# Interface edits in a minibinder against CheW

The target was the chemotaxis protein CheW from Haloarculaceae.

Target sequence: MTAAVAGDALPEQVLEFTLGAERYCVGLDDVEEIVTADSVTPLPNTAPAVAGVMDLRGSTTTIIDPSVVLEVPDTHQYQQVVVFDGEDRLGWLVDSVERVSGFRDAAVDTVPDSPYLNGVISDDGQFTIWLDPAAVTSAVDAA

Starting binder sequence: PSEREAVFERANRILRELADGGYRLAPAPDEDAEELEEEGYLALTLTDPDGNEAEIDYLEFEDTDAMIEFKLARAIKKIRRARQ

Computed backbone of the complex, before any changes:
Amino acid sequence: MTAAVAGDALPEQVLEFTLGAERYCVGLDDVEEIVTADSVTPLPNTAPAVAGVMDLRGSTTTIIDPSVVLEVPDTHQYQQVVVFDGEDRLGWLVDSVERVSGFRDAAVDTVPDSPYLNGVISDDGQFTIWLDPAAVTSAVDAA
Amino acid sequence: PSEREAVFERANRILRELADGGYRLAPAPDEDAEELEEEGYLALTLTDPDGNEAEIDYLEFEDTDAMIEFKLARAIKKIRRARQ
Repeated sequence: MTAAVAGDALPEQVLEFTLGAERYCVGLDDVEEIVTADSVTPLPNTAPAVAGVMDLRGSTTTIIDPSVVLEVPDTHQYQQVVVFDGEDRLGWLVDSVERVSGFRDAAVDTVPDSPYLNGVISDDGQFTIWLDPAAVTSAVDAA
Repeated sequence: PSEREAVFERANRILRELADGGYRLAPAPDEDAEELEEEGYLALTLTDPDGNEAEIDYLEFEDTDAMIEFKLARAIKKIRRARQ
């Protein structure tokens, strides 16, 4: 049995991606698919973080711009949408999907008062911000 | 090398980084394989040392290494879950 959620263990694998100059990740098991960001239809009168919708194989997927929730500076050239597993068909615009990583001896620092982060992973002198997708998504819906 | 061969070689390189030896890639049996390749897709099957197989989401010739890596990681996970 794998360890409990975030505060107790790293996922075995993460998907790394960029927003702006920063490196982020989510647990690989959270991701359903990755598609090219080229068919997002904007919707009027939605929260600022809602970029629009995509039709993926007959299913409508709501597309979120997580950089709005995370307040990442707005110089993005979104290359992919990361679609999350679950009944709420949601995808995130990301600048670039970089790699699948398994951390061997990474340190994880929890960050108090940071509702979107499970932690910051330090590995080999590099830092990756480990996000909680549900928390980020809830911030869109609450806004 | 052809685009097909280049994507296949990239996929093999990435597979070696994701998993220890013993996993193999081969063309998937697909009656539409020639049409898929004309459209820029390559269908592959992943096999572990015990002979368990999983199909890989179609690779696109223009997939980035990260997208290929994701598709391979997903196939490895399918095989590991089937073992249990």

All structures were computed models of the two proteins together, so every binding outcome was a prediction rather than a measurement.

## Helix 3 and the target surface from D29 to V100

The first mutant, L18W/K77M, had a strongly negative predicted effect relative to the starting design. On binder helix 3, K77 had formed a salt bridge with target D29, while L18 on helix 1 had no stable target contact. The mutant could not be placed reliably on CheW. Methionine cannot keep the charge pair, but the bulky tryptophan may also have contributed.

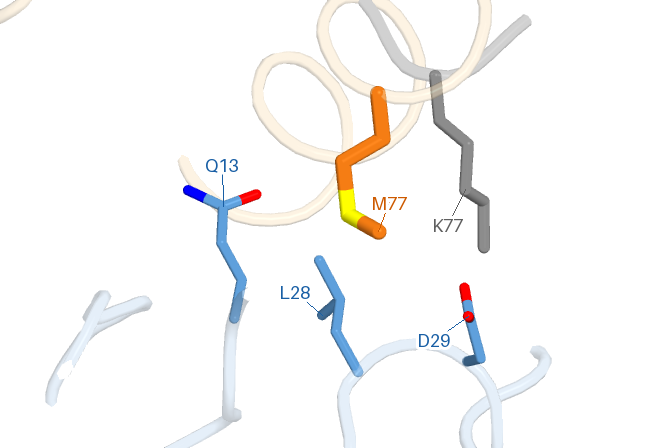
K77M near target Q13, L28 and D29, with the old side chain in gray, the new one in orange and target residues in blue. Only one of the repeated predictions is pictured each time, with dashes for its possible hydrogen bonds; some don't hold up in repeat predictions, and the text doesn't count them.

For E69D, the predicted effect was also strongly negative. Binder E69 had rested against target V100 and hydrogen-bonded to its backbone, whereas the mutant had no dependable binding mode. Aspartate keeps the charge but is one methylene shorter, which suggested that reach mattered.

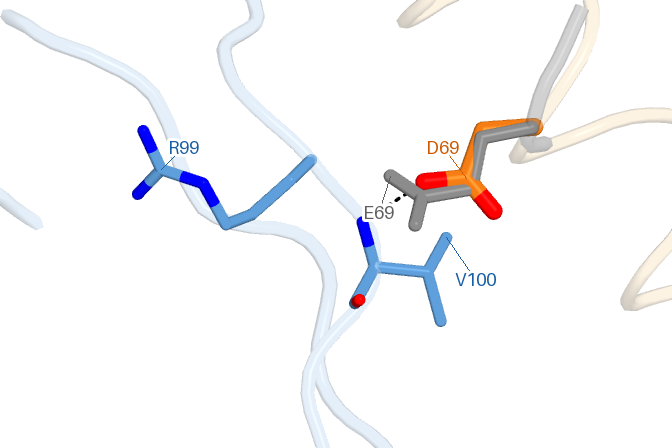
E69D beside target R99 and V100.

The pair A66V/R81Q produced a large negative predicted effect. Binder A66 had fitted against target V97 and E98, and R81 had made a second salt bridge to target D29. With no trustworthy complex for the mutant, crowding by valine and loss of the charge both remained possible causes.

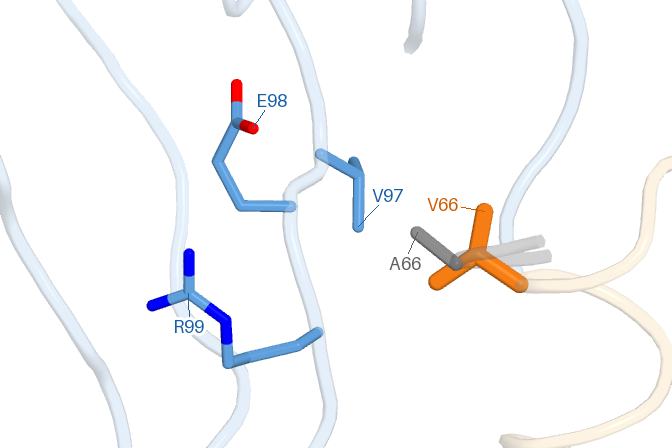
A66V beside target V97, E98 and R99.

The prediction for F70L/A73T was sharply negative. The binder's F70 ring had covered target L28, V31, E33 and I34, and A73 had touched target V100. The mutant's placement was uncertain. Leucine offers less surface than phenylalanine, and threonine adds a polar branch, so either could have spoiled the fit.

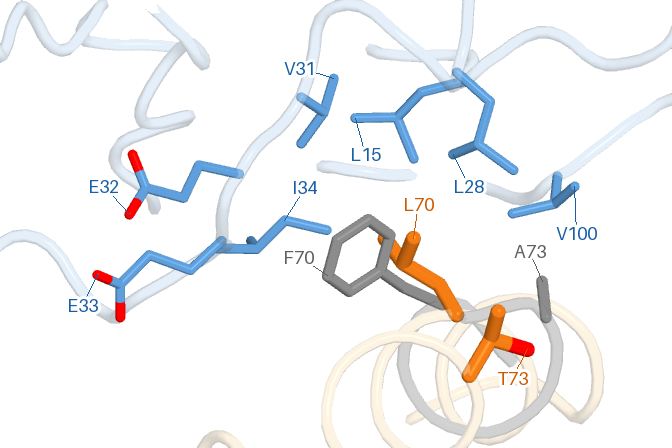
F70L/A73T among target L15, L28, V31 to I34 and V100.

## Contacts around target Q13 and the E32–V35 strand

L18Y, again made on the starting design, had a positive predicted effect. Where leucine had made no lasting contact, tyrosine hydrogen-bonded to target Q13 and lay against target V100. Its hydroxyl and ring appeared to suit these polar and nonpolar neighbors, bringing helix 1 into the interface. This mutant became the current lead.

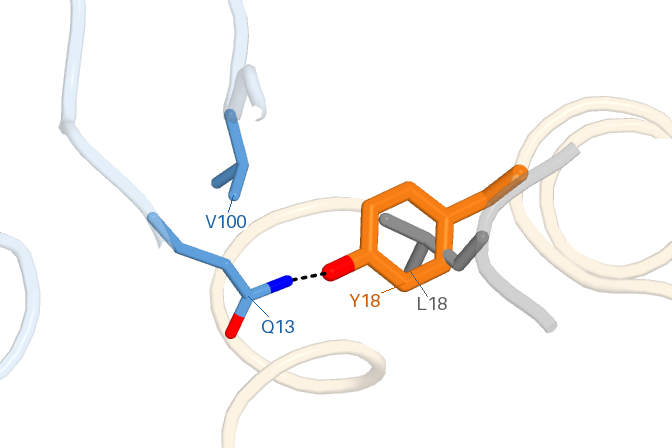
L18Y with target Q13 and V100.

Adding M67Q to the current lead gave a negative predicted effect. Binder M67 had contacted target I34, V35 and Q80. Glutamine kept only I34, adding a hydrogen bond to its backbone, while binder F70 gained contact with target E32. These additions apparently did not repay the loss of methionine's broader nonpolar packing.

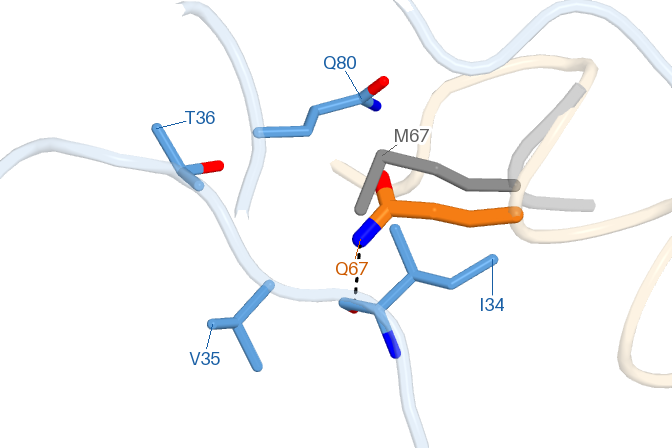
M67Q beside target I34, V35, T36 and Q80.

The predicted effect of F70W/R74D was strongly negative. Tryptophan reached target E32 and V100 but gave up target L28. Binder R74 had donated a hydrogen bond to the target E32 backbone, whereas aspartate only grazed that residue, and the salt bridge from binder K77 to target D29 disappeared. A carboxylate was probably ill suited to this acidic patch, although the two edits were not separated.

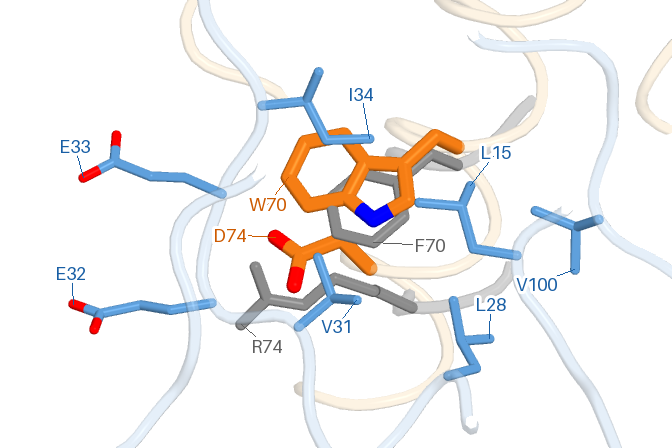
F70W/R74D among target L15, L28, V31 to I34 and V100.

Y18S was essentially neutral in its predicted effect. Serine kept neither of tyrosine's contacts with target Q13 and V100, so those contacts did not readily explain the earlier gain from L18Y. Replacing leucine with a more polar residue may have mattered more. The current lead retained Y18.

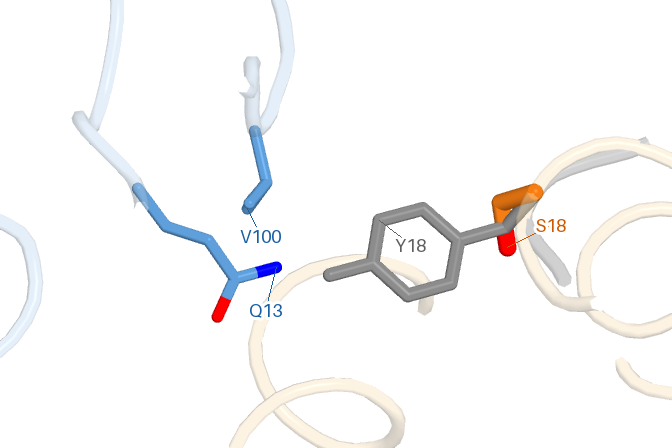
Y18S with target Q13 and V100.

The prediction for R74K was positive. Both side chains hydrogen-bonded to the backbone of target E32, leaving the gain unexplained by contacts. Lysine preserves the positive charge in a smaller end group, which may have been easier to accommodate. The current lead now carried Y18 and K74.

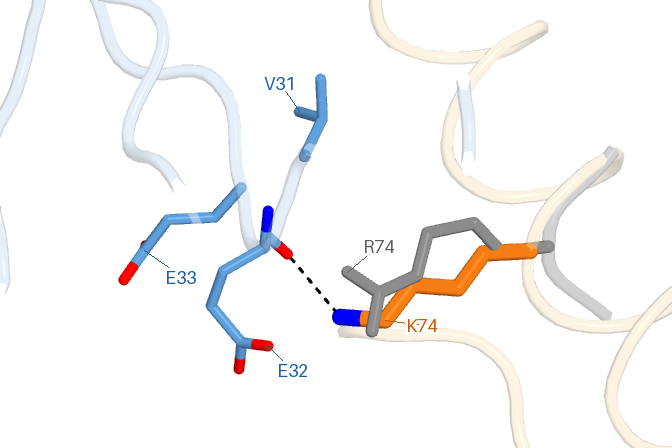
R74K beside target V31, E32 and E33.

## The middle of helix 3

A73M had a large negative predicted effect. Alanine had sat against target V100, but methionine only brushed target Q13, L28 and V100. Binder Y18 lost its hydrogen bond to target Q13, while binder M67 picked up target Q80. That a larger side chain packed less well suggested there was little room at this position.

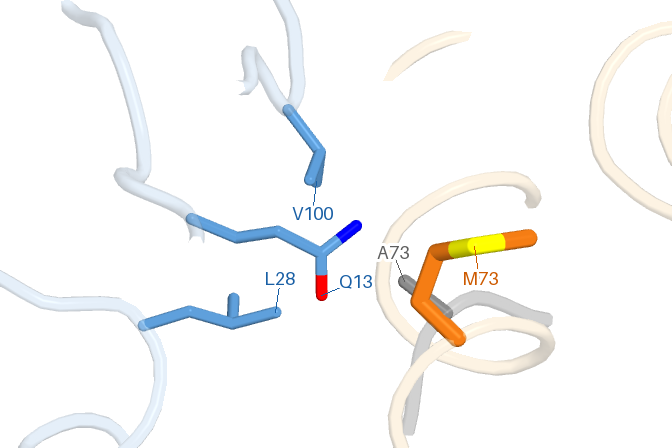
A73M among target Q13, L28 and V100.

For F70L/K74H, the predicted effect was strongly negative. Binder F70 had spanned target L28 and V31 through I34, and K74 had bonded to the target E32 backbone. No reliable complex emerged for the mutant. Leucine removed the aromatic face, and histidine is shorter than lysine and mostly uncharged. Since F70L again came with a second edit, its own share remained unknown.

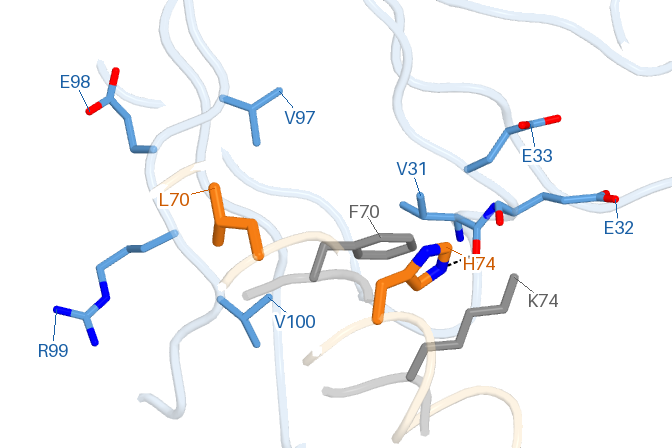
F70L/K74H with target V31 to E33 and V97 to V100.

## The target strand at R99 and V100

Reversing a charge with E69K gave a sharply negative prediction. In the current lead, E69 lay against target R99 and V100 and hydrogen-bonded to the V100 backbone. The mutant had no well-defined position on CheW. Lysine cannot accept a hydrogen bond from a backbone amide and may also have been repelled by target R99.

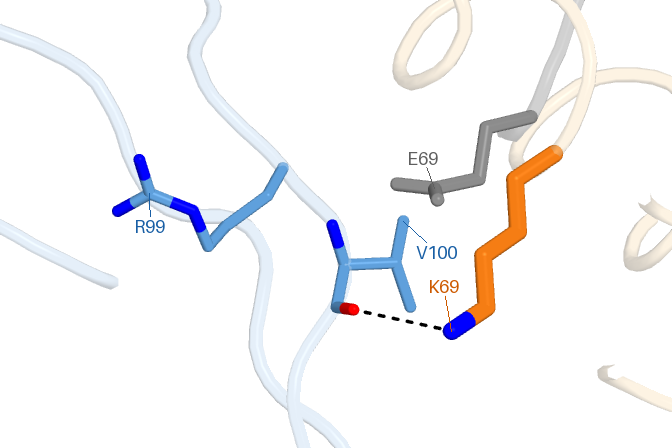
E69K beside target R99 and V100.

The aromatic replacement E69Y likewise had a large negative predicted effect. The model gave no credible arrangement to replace glutamate's contacts with target R99 and V100. A bulky, neutral ring was presumably a poor substitute for a carboxylate next to an arginine and a backbone amide.

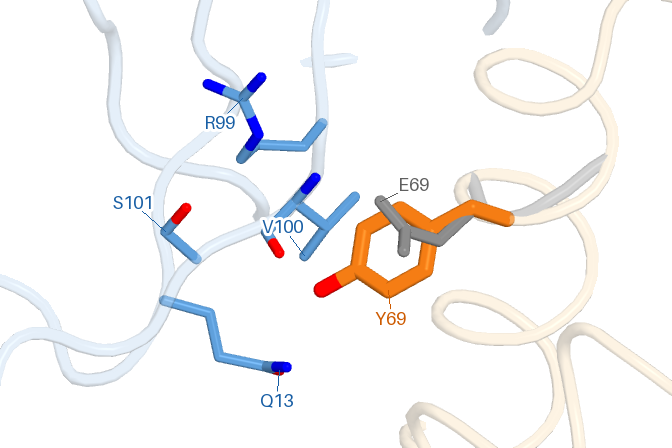
E69Y laid onto the current lead's pose, with target Q13, R99, V100 and S101.

E69D, now tested alongside Y18 and K74, had a negative predicted effect. Aspartate kept both the backbone hydrogen bond and the packing at target V100 but lost target R99, and binder Y18 parted from target Q13 and V100. The shorter side chain may have kept its bond by shifting the binder. Given the neutral Y18S result, the lost tyrosine contacts were more likely a sign of that shift than the main cost.

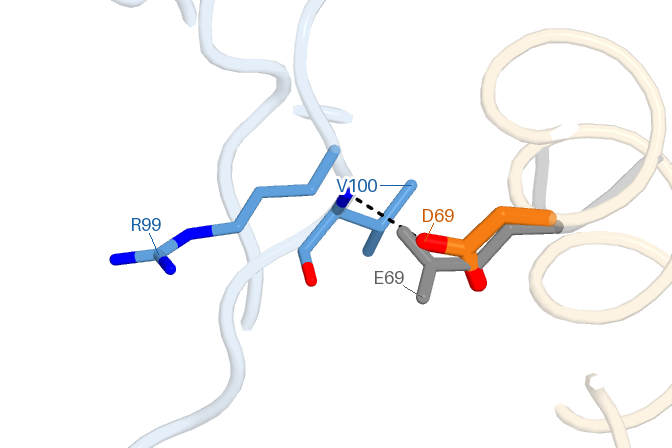
E69D in the Y18/K74 binder, beside target R99 and V100.

## The target patch from L28 to E32

The predicted effect of K74Y was strongly negative. Lysine's hydrogen bond to the target E32 backbone gave way to a marginal contact with target V31. This site seemed to prefer a flexible, positively charged donor such as lysine or arginine to a rigid ring.

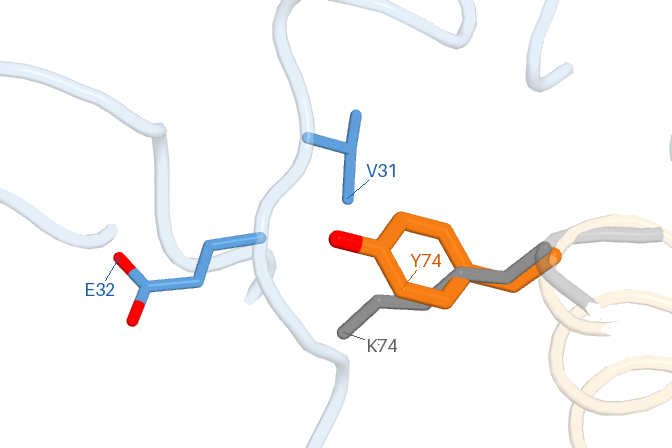
K74Y beside target V31 and E32.

A6R/K77Q gave a positive predicted effect. Position 6, on binder helix 1, had no persistent target contact before or after. Binder K77 had touched target L28 and formed a salt bridge with target D29, whereas glutamine made a hydrogen bond to D29. Binder K74 moved from the target E32 backbone to the backbones of target L28 and V31, also packing against L28, and binder E69 stopped packing against target V100 but kept its hydrogen bond. Glutamine may have freed space for K74, although a contribution from A6R could not be excluded. Both edits entered the current lead.

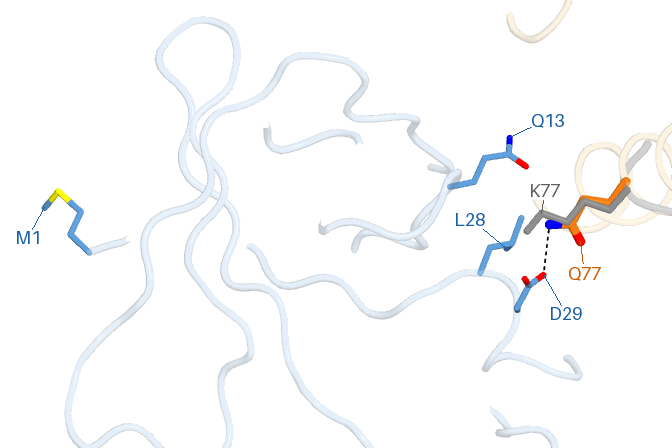
K77Q with target M1, Q13, L28 and D29.

## The backbone contact at target V100

On this current lead, the prediction for E69D was negative. Aspartate held the hydrogen bond to the target V100 backbone but packed against V100 in place of target R99. Binder Y18 again lost target Q13 and V100. The repeated pattern suggested that glutamate's extra length set a more suitable spacing, and E69 was kept.

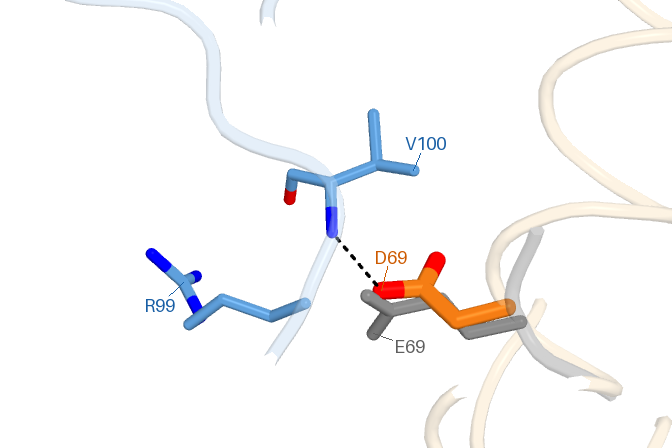
E69D in the R6/Y18/K74/Q77 binder, beside target R99 and V100.

## The whole interface

The best design overall was A6R/L18Y/R74K/K77Q. Its predicted binding was far better than that of the starting design, and its interface was modeled with confidence.

Final binder sequence: PSERERVFERANRILREYADGGYRLAPAPDEDAEELEEEGYLALTLTDPDGNEAEIDYLEFEDTDAMIEFKLAKAIQKIRRARQ

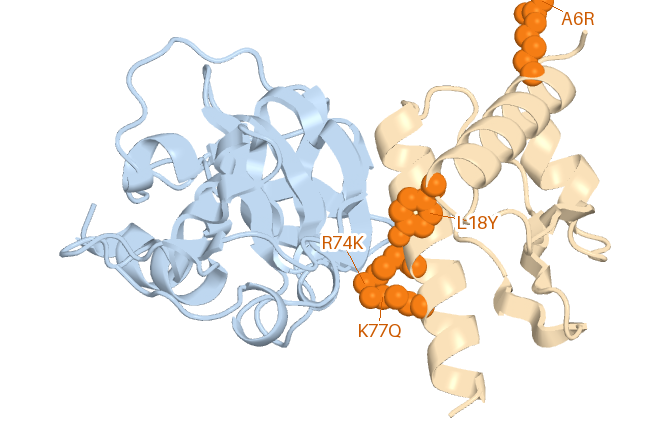
The final complex, with the target in pale blue, the binder in pale orange and side chains that differ from the start as orange spheres.

The predictions favored an interface carried by one face of binder helix 3. At its center, F70 covered target L28, V31 through I34 and V100, although its replacements were tested only in pairs. Methionine was preferred to glutamine at binder position 67, against target I34 and V35. Small alanines fitted at 66 and 73 against the target V97–V100 strand, with firmer evidence at 73.

Around this core, the models favored glutamate at binder position 69 to reach the target V100 backbone, and lysine at 74 to donate hydrogen bonds to backbone carbonyls. Binder Q77 and R81 engaged target D29, so a charge at 77 was not required. At binder position 18, tyrosine was preferred to leucine, and serine did about as well as tyrosine. The predictions argued against a shorter, positive or aromatic residue at 69, added bulk at 73, and giving up the flexible cation at 74.